# Mutational analysis of a nanobody designed against MmcQ

The target was the bacterial protein MmcQ: MDKTALFTWLDQRFSTKPEYLFKKHPEYAVFRHLKNKKWYALYMEVYPSVFNIDKQETWPILNVKLNPELIELLRLQPGYYPAYHMNKNYWLSIHLTAITLEELIPLIEESYYLTMEKRKK

The starting binder was a nanobody (VHH): ELQLVESGGGLVQAGGSLTVSCAASGFTSRILMSGWSRQAPGKERELVAAIVGEGLKFYADTVKGRFTISRDNAKNTLYLQMNSLKPEDTAMYYCAKTVYDDGSSERYWGQGTQVTVSG

Backbone model:
Amino acid sequence: MDKTALFTWLDQRFSTKPEYLFKKHPEYAVFRHLKNKKWYALYMEVYPSVFNIDKQETWPILNVKLNPELIELLRLQPGYYPAYHMNKNYWLSIHLTAITLEELIPLIEESYYLTMEKRKK
Amino acid sequence: ELQLVESGGGLVQAGGSLTVSCAASGFTSRILMSGWSRQAPGKERELVAAIVGEGLKFYADTVKGRFTISRDNAKNTLYLQMNSLKPEDTAMYYCAKTVYDDGSSERYWGQGTQVTVSG
């Protein structure tokens, strides 16, 4: 899934625009809830060496928050990696060109709902 | 009250098949994930199969091609069909659901059903 299509989809589905918060990485984009400001996704472009893969071109990566057991199931499968830049117990790095749109969308939606703020209690 | 009740466990010979079931009651909210986890003696609990969102299925590598997760929404029941069973599949099998309700998410577990694979 290419960057432009993903960002358009996130805008249409969740009404969120990318926020560019990293001076040293102007291409990194944060997606957060409008109400509680919690991050539900982080777009990055990283060298695969951060995942111990020796390749010389950057990968488009989306970090999402998932149930920890689902992270443990996925993190050793092709296209999924222990989260770079975020807590590996609660976040997963997804290689966007290796994962289908059909697989990606439910994972983003899980992240969105998991990061919504409690309303009471 | 939200409840998950597993059934269908038992003793089976290696190479055999078994279906375990999970009846859910009291769930009226959005279900984010439904899954089967297992725990063998002395080991950590591991998720072996999950349905996420509208029906996307994931499997642990150790069970791919042998196990099939499914659900019957009319009966509010989650299934795990286990084929080509191995002694290392011996474990307590737990049904779990993560639900979203009114701005929060919570995870619910059943009591478990024992699957024992001999031979």
């Amino acid at each position: 899934m290419d960057k432009t299509a993903l960002f358009t989809w996130l805008d249409q589905r969740f009404s969120t625009k990318p926020e560019y918060l990293f001076k040293k990485h102007p291409e990194y984009a944060v997606f957060r809830h409008l109400k509680n400001k919690k991050w539900y996704a982080l777009y990055m472009e990283v060298y695969p060496s951060v995942f111990n893969i020796d390749k010389q071109e950057t990968w488009p990566i989306l970090n999402v928050k998932l149930n920890p057991e689902l992270i443990e199931l996925l993190r050793l499968q092709p296209g999924y990696y222990p989260a770079y830049h975020m807590n590996k117990n609660y976040w997963l790095s997804i290689h966007l060109t290796a994962i289908t749109l059909e697989e990606l969308i439910p994972l983003i939606e899980e992240s969105y709902y998991l990061t919504m703020e409690k309303r009471k209690k | 009250e939200l409840q998950l009740v597993e059934s269908g466990g038992g003793l089976v010979q290696a190479g055999g098949s078994l279906t375990v079931s999970c009846a859910a009651s009291g769930f009226t909210s959005r279900i984010l994930m439904s899954g089967w986890s297992r725990q063998a003696p002395g080991k950590e609990r591991e998720l072996v199969a999950a349905i996420v969102g509208e029906g996307l299925k994931f499997y642990a590598d150790t069970v791919k091609g042998r196990f099939t997760i499914s659900r019957d929404n009319a009966k509010n029941t989650l299934y795990l069909q286990m084929n080509s069973l191995k002694p290392e599949d011996t474990a307590m099998y737990y049904c779990a659901k993560t639900v979203y309700d009114d701005g929060s998410s919570e995870r619910y577990w059943g009591q478990g059903t024992q699957v024992t694979v001999s031979g």

The site on MmcQ was largely helical. Its hydrophobic residues included L70, L73, L74, P106, L107, Y113 and L114, accompanied by polar N67, E69, Q77 and K118. Both chains are numbered sequentially, without an antibody numbering scheme.

All structures and effects on binding were computed, and none was measured. Each trial mutated the best binder so far, termed the incumbent, and was compared with it.

## Trial 1: V52Y/Y100R/G103Y

In CDR2, V52 rested on target P106. In CDR3, Y100 lay against target Y113 and M116, and G103 formed a backbone hydrogen bond with target K118. Under V52Y/Y100R/G103Y, predicted affinity fell sharply. No reliable pose emerged, and the three effects could not be separated.

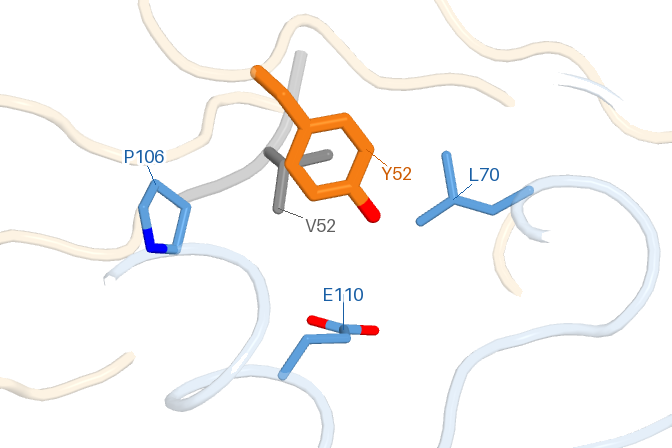
V52Y near target L70, P106 and E110, with the old side chain gray, the new one orange and target residues blue. Dashes in these pictures mark polar contacts in a single prediction; the text goes by what most predictions agree on, which may be fewer bonds.

## Trial 2: V52W/T98Y/S104W

V52 touched target P106, while in CDR3 T98 grazed target N67 and S104 met K118. Per the model, the three aromatic replacements greatly lowered affinity. The binder could not be placed with confidence, possibly because of the added bulk.

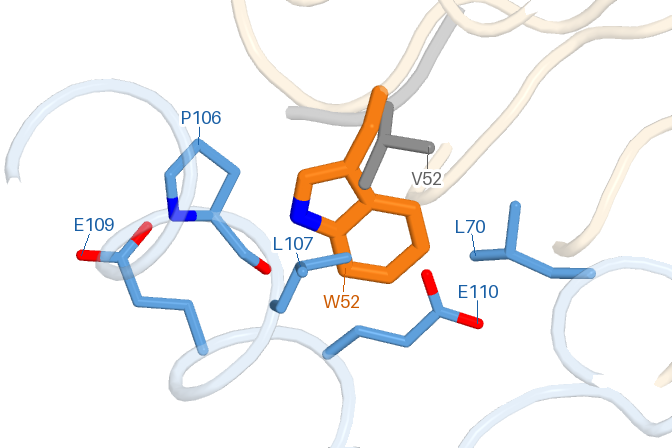
V52W laid onto the earlier pose, near target L70, P106 and L107.

## Trial 3: Y100W/D102E/G103S

This trial examined CDR3, where Y100 contacted target Y113 and M116, D102 brushed R119 and G103 bonded to K118. Predicted binding was essentially unaffected, and the mutations were not kept. W100 retained both partners, whereas E102 made no stable contact and S103 lost the backbone bond, which therefore seemed dispensable.

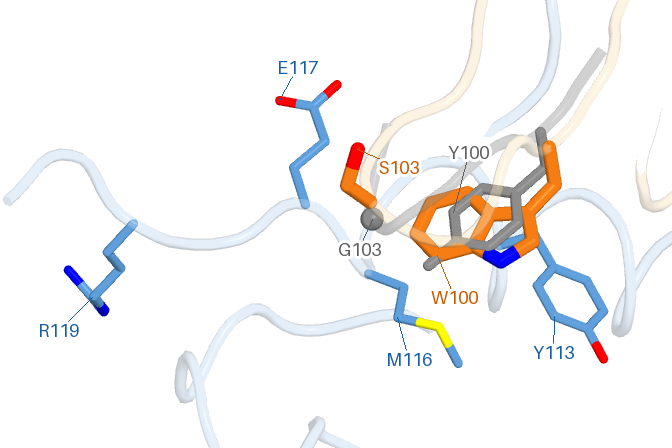
Y100W/G103S near target Y113, M116, E117 and R119.

## Trial 4: M33I/Y59D/S105T

M33 in CDR1 lay against target N67 and L70, the backbone of Y59 in CDR2 bonded to Q77, and S105 in CDR3 grazed L114. Modelled binding under these mutations was severely impaired. Without a dependable pose, the cause remained unresolved.

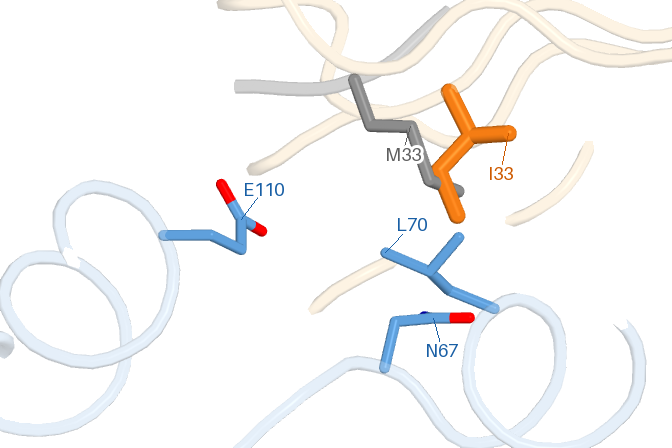
M33I near target N67, L70 and E110.

## Trial 5: T98Y

The small T98 scarcely reached target N67. Tyrosine was predicted to have no appreciable effect and was not retained. Y98 settled against target N67 and L114, but binder M33 lost N67 and framework S37 lost its hydrogen bond to target E69, so gains and losses may have cancelled.

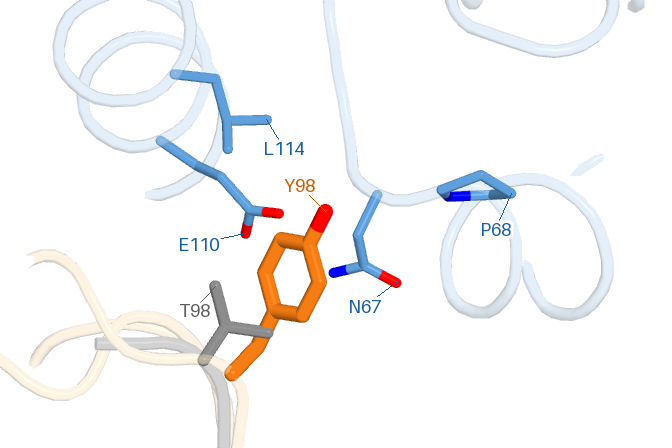
T98Y near target N67, P68, E110 and L114.

## Trial 6: V52H

V52, the neighbour of target P106, was mutated alone. With histidine, the complex was expected to form far less readily. No credible pose was found. The position probably could not accept a larger, polar ring, and ring size may also have mattered in trials 1 and 2.

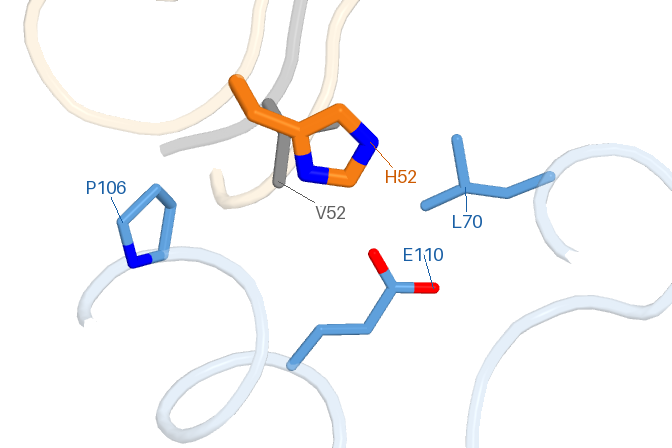
V52H near target L70, P106 and E110.

## Trial 7: G103A/S104E/S105N

G103 and S104 engaged target K118, and S105 skimmed L114. Under these mutations, computed affinity hardly moved, and the starting design remained the incumbent. The hydrogen bond and packing at target K118 gave way to glancing contacts, suggesting that this stretch of CDR3 contributed little.

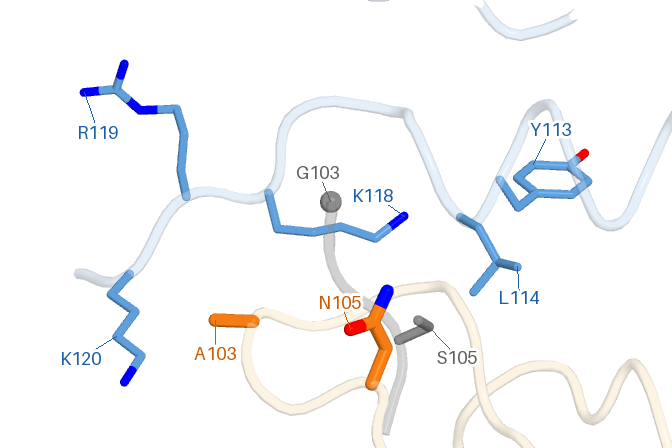
G103A/S105N near target Y113, L114 and K118, with the old binder laid onto the new pose.

## Trial 8: R30I/T98Q/Y100F

R30 in CDR1 leaned on and hydrogen-bonded to target Y113, T98 grazed N67, and Y100 contacted Y113 and M116. Per the model, the combination boosted affinity, and it became the incumbent.

I30 kept the packing against target Y113 without the hydrogen bond, and F100 kept both partners. The longer Q98 hydrogen-bonded to target N67 and reached L114. Less polar surroundings may have suited target Y113 and M116, although no single mutation could be credited.

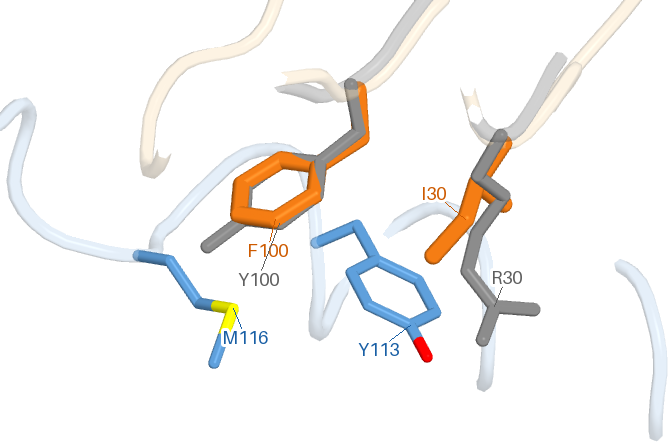
R30I/Y100F near target Y113 and M116.

## Trial 9: V52I

Here one methylene was added to V52, which now touched target L70 and P106. Predicted binding was greatly diminished. I52 kept both contacts, but binder M33 lost target N67 and L70. The space was probably tight enough that even a small enlargement disturbed neighbouring packing.

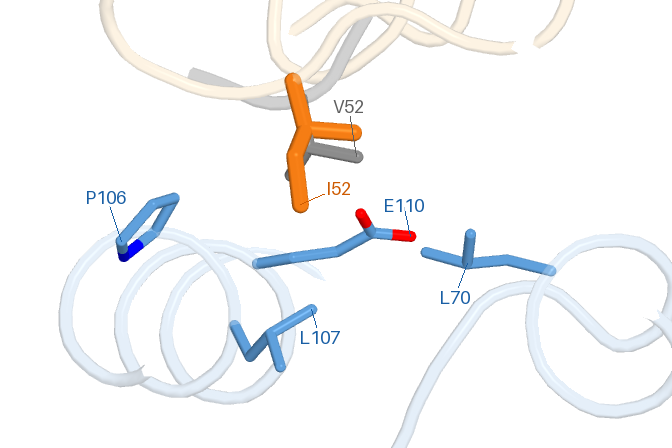
V52I near target L70, P106, L107 and E110.

## Trial 10: K57I

K57 in CDR2 had no persistent target contact. Modelled binding under K57I was improved, and the mutation joined R30I/T98Q/Y100F in the incumbent. I57 likewise lacked a partner, but binder L56 gained target L107 and binder R107 gained P68. The benefit was presumably indirect, perhaps because a β-branched residue steadied the local backbone.

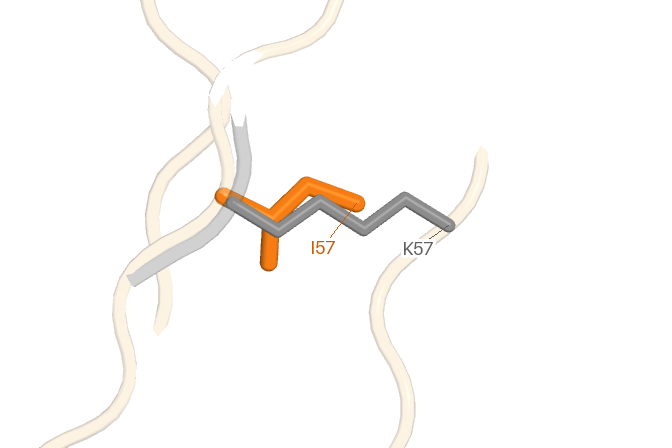
K57I, with no target residue close enough to be drawn.

## Trial 11: L32V/F58L/S105I

L32 in CDR1 contacted target E110, Y113 and L114; F58 in CDR2 covered L73, L74, Y80 and L107; and S105 met L114. The combination was computed to be strongly unfavorable. Although I105 added target Y113, V32 lost L114, and L58 lost Y80 and L107. The two smaller side chains probably left hydrophobic surface poorly covered.

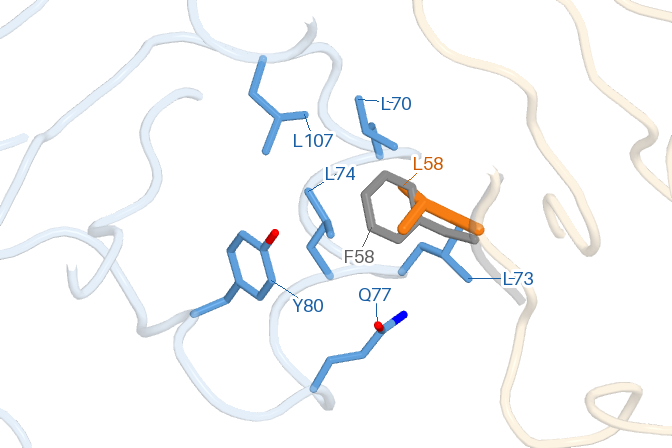
F58L near target L73, L74, Y80 and L107.

## Trial 12: S105A

S105 rested on target L114. With alanine, the complex was expected to form about as readily, and the incumbent stood. A105 kept that contact, implying that the hydroxyl was unnecessary.

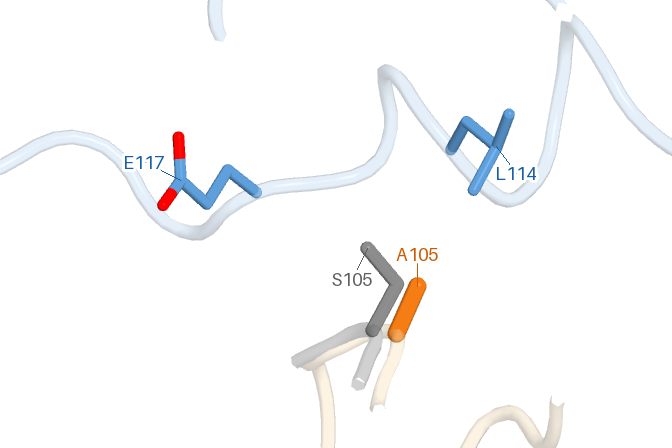
S105A near target L114 and E117.

## Trial 13: Y59N

Y59 bonded to target Q77 through its backbone. Under Y59N, predicted affinity moved downward. The bond survived, but binder L32 lost target L114 and binder L56 lost L107. The aromatic ring may have supported the binder's own conformation.

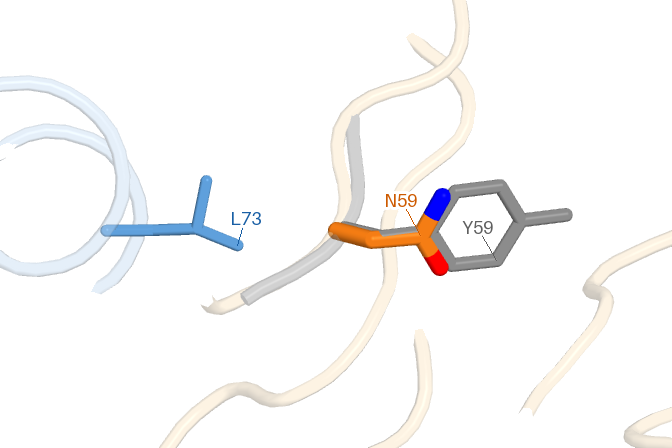
Y59N near target L73.

## Trial 14: Q98T

Q98 hydrogen-bonded to target N67 and touched L114. Per the model, reversion to threonine left affinity about the same, and Q98 stayed. T98 only grazed those residues, while binder R107 gained a salt bridge with target E69, possibly in compensation. The gain in trial 8 thus probably owed more to R30I, Y100F or both.

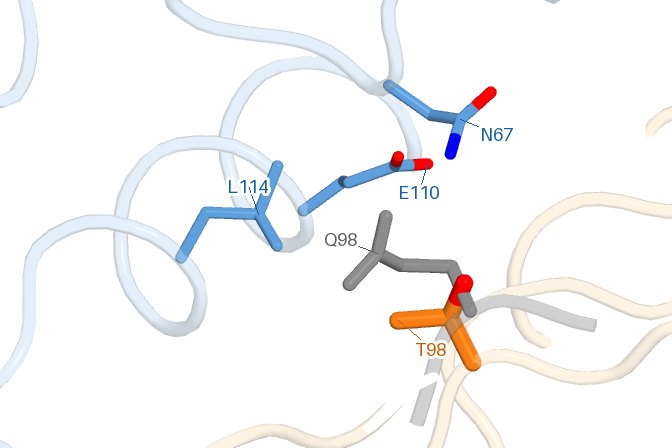
Q98T near target N67, E110 and L114.

## Trial 15: F58L/Q98T/F100Y

This trial examined F58, on target L73, L74, Y80 and L107, together with Q98, on N67 and L114, and F100, on Y113 and M116. Predicted binding was diminished. L58 again lost target Y80 and L107, T98 lacked the hydrogen bond, and Y100 kept its partners. Since Q98T alone was neutral, the missing ring or the restored tyrosine hydroxyl was the likelier cause.

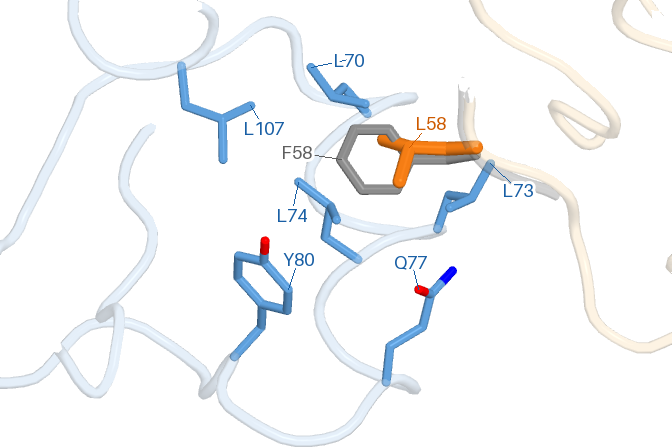
F58L near target L73, L74, Y80 and L107.

## Trial 16: V52P/L56K/R107N

V52 touched target L70 and P106, L56 in CDR2 lay on E103, P106 and L107, and R107 in CDR3 met P68. Computed binding under these mutations was severely impaired, with no trustworthy pose. Proline might have distorted CDR2, or lysine brought charge onto a largely nonpolar patch, but no mutation was isolated.

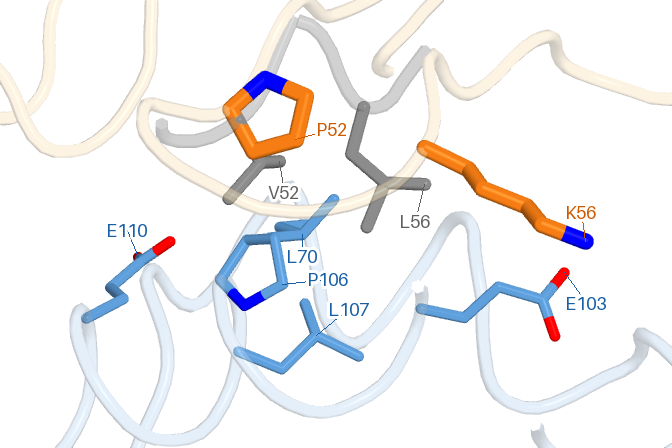
V52P/L56K laid onto the earlier pose, near target L70, E103, P106 and L107.

## Trial 17: I57T/Q98T/F100Y

I57 had no stable partner, Q98 engaged target N67 and L114, and F100 contacted Y113 and M116. The set was predicted to be unfavorable. T57 remained out of contact, T98 lost the hydrogen bond and Y100 kept its packing. Binder L56 lost target L107, the contact gained with K57I, consistent with an indirect role for isoleucine, although F100Y may also have contributed.

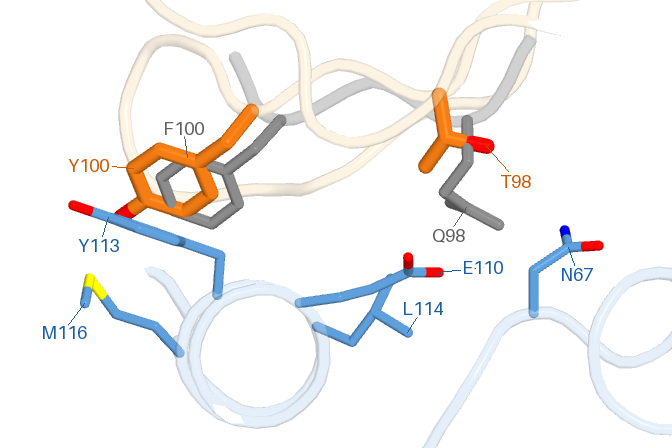
Q98T/F100Y near target N67, Y113, L114 and M116.

## Trial 18: A96P

A96, at the base of CDR3, lightly touched target E69. With proline, the complex was expected to form less readily. P96 made no lasting contact, binder L32 lost target E110 and L114, and binder M33 lost N67. Proline, which lacks a backbone NH, may have disturbed the strand and shifted CDR1.

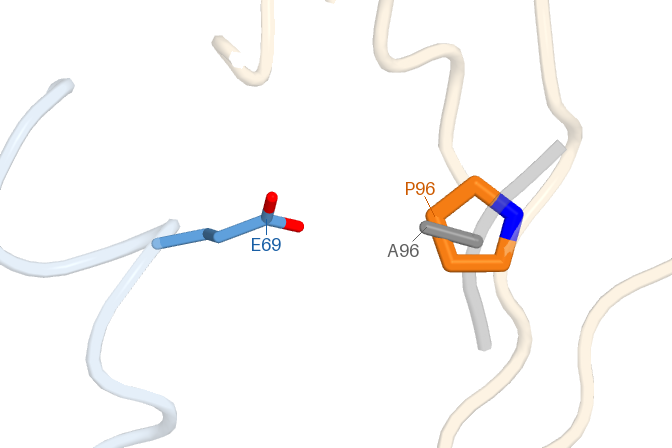
A96P near target E69.

## Trial 19: I30L/L32I/D102S

I30 touched target Y113, L32 contacted E110, Y113 and L114, and D102 had no steady partner. Under these mutations, predicted affinity declined. L30 kept target Y113 and S102 brushed K118, but I32 missed L114. As with valine in trial 11, β-branching at position 32 may have fitted poorly, though it was never tested alone.

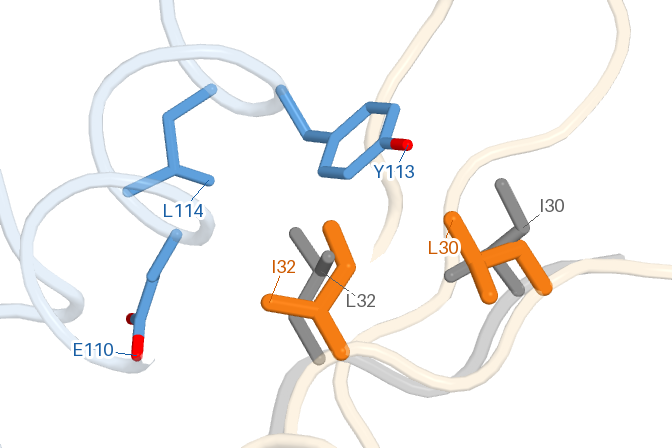
I30L/L32I near target E110, Y113 and L114.

## Final design: R30I/K57I/T98Q/Y100F

The best design overall was the incumbent from trial 10: ELQLVESGGGLVQAGGSLTVSCAASGFTSIILMSGWSRQAPGKERELVAAIVGEGLIFYADTVKGRFTISRDNAKNTLYLQMNSLKPEDTAMYYCAKQVFDDGSSERYWGQGTQVTVSG

It was predicted to bind better than the starting nanobody, with moderate confidence in the modelled interface.

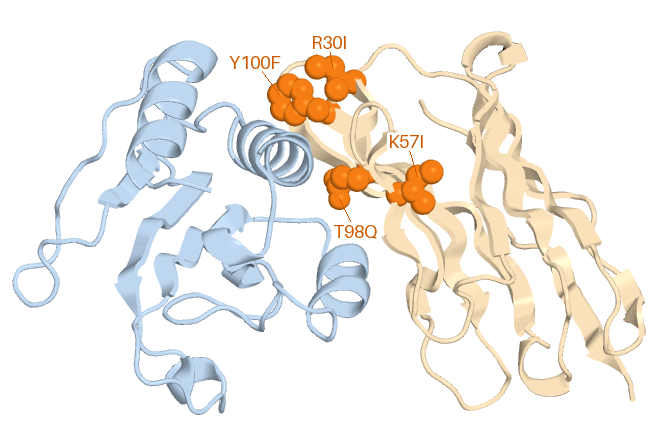
The final complex, with the target pale blue, the binder pale orange and side chains differing from the start as orange spheres.

## What MmcQ wants from a binder

The predictions favored closely fitted hydrophobic side chains on the target helices. In CDR2, these were a compact V52 against target L70 and P106, an aliphatic L56 against P106 and L107, and an aromatic F58 across L73, L74, Y80 and L107. Binder M33 covered target N67 and L70, while nonpolar I30, L32 and F100 surrounded target Y113. Of these positions, only 52 was tested alone. Isoleucine at 57 and tyrosine at 59 were also favored, apparently for indirect support.

Binder position 98 accepted threonine, glutamine or tyrosine, and positions 102 to 105 tolerated several modest changes, so the hydrogen bonds to target N67 and K118 appeared secondary. The predictions argued most strongly against enlarging V52, even to isoleucine. They also disfavored proline at 96, asparagine at 59, and combinations that shrank F58 or placed a β-branched residue at 32.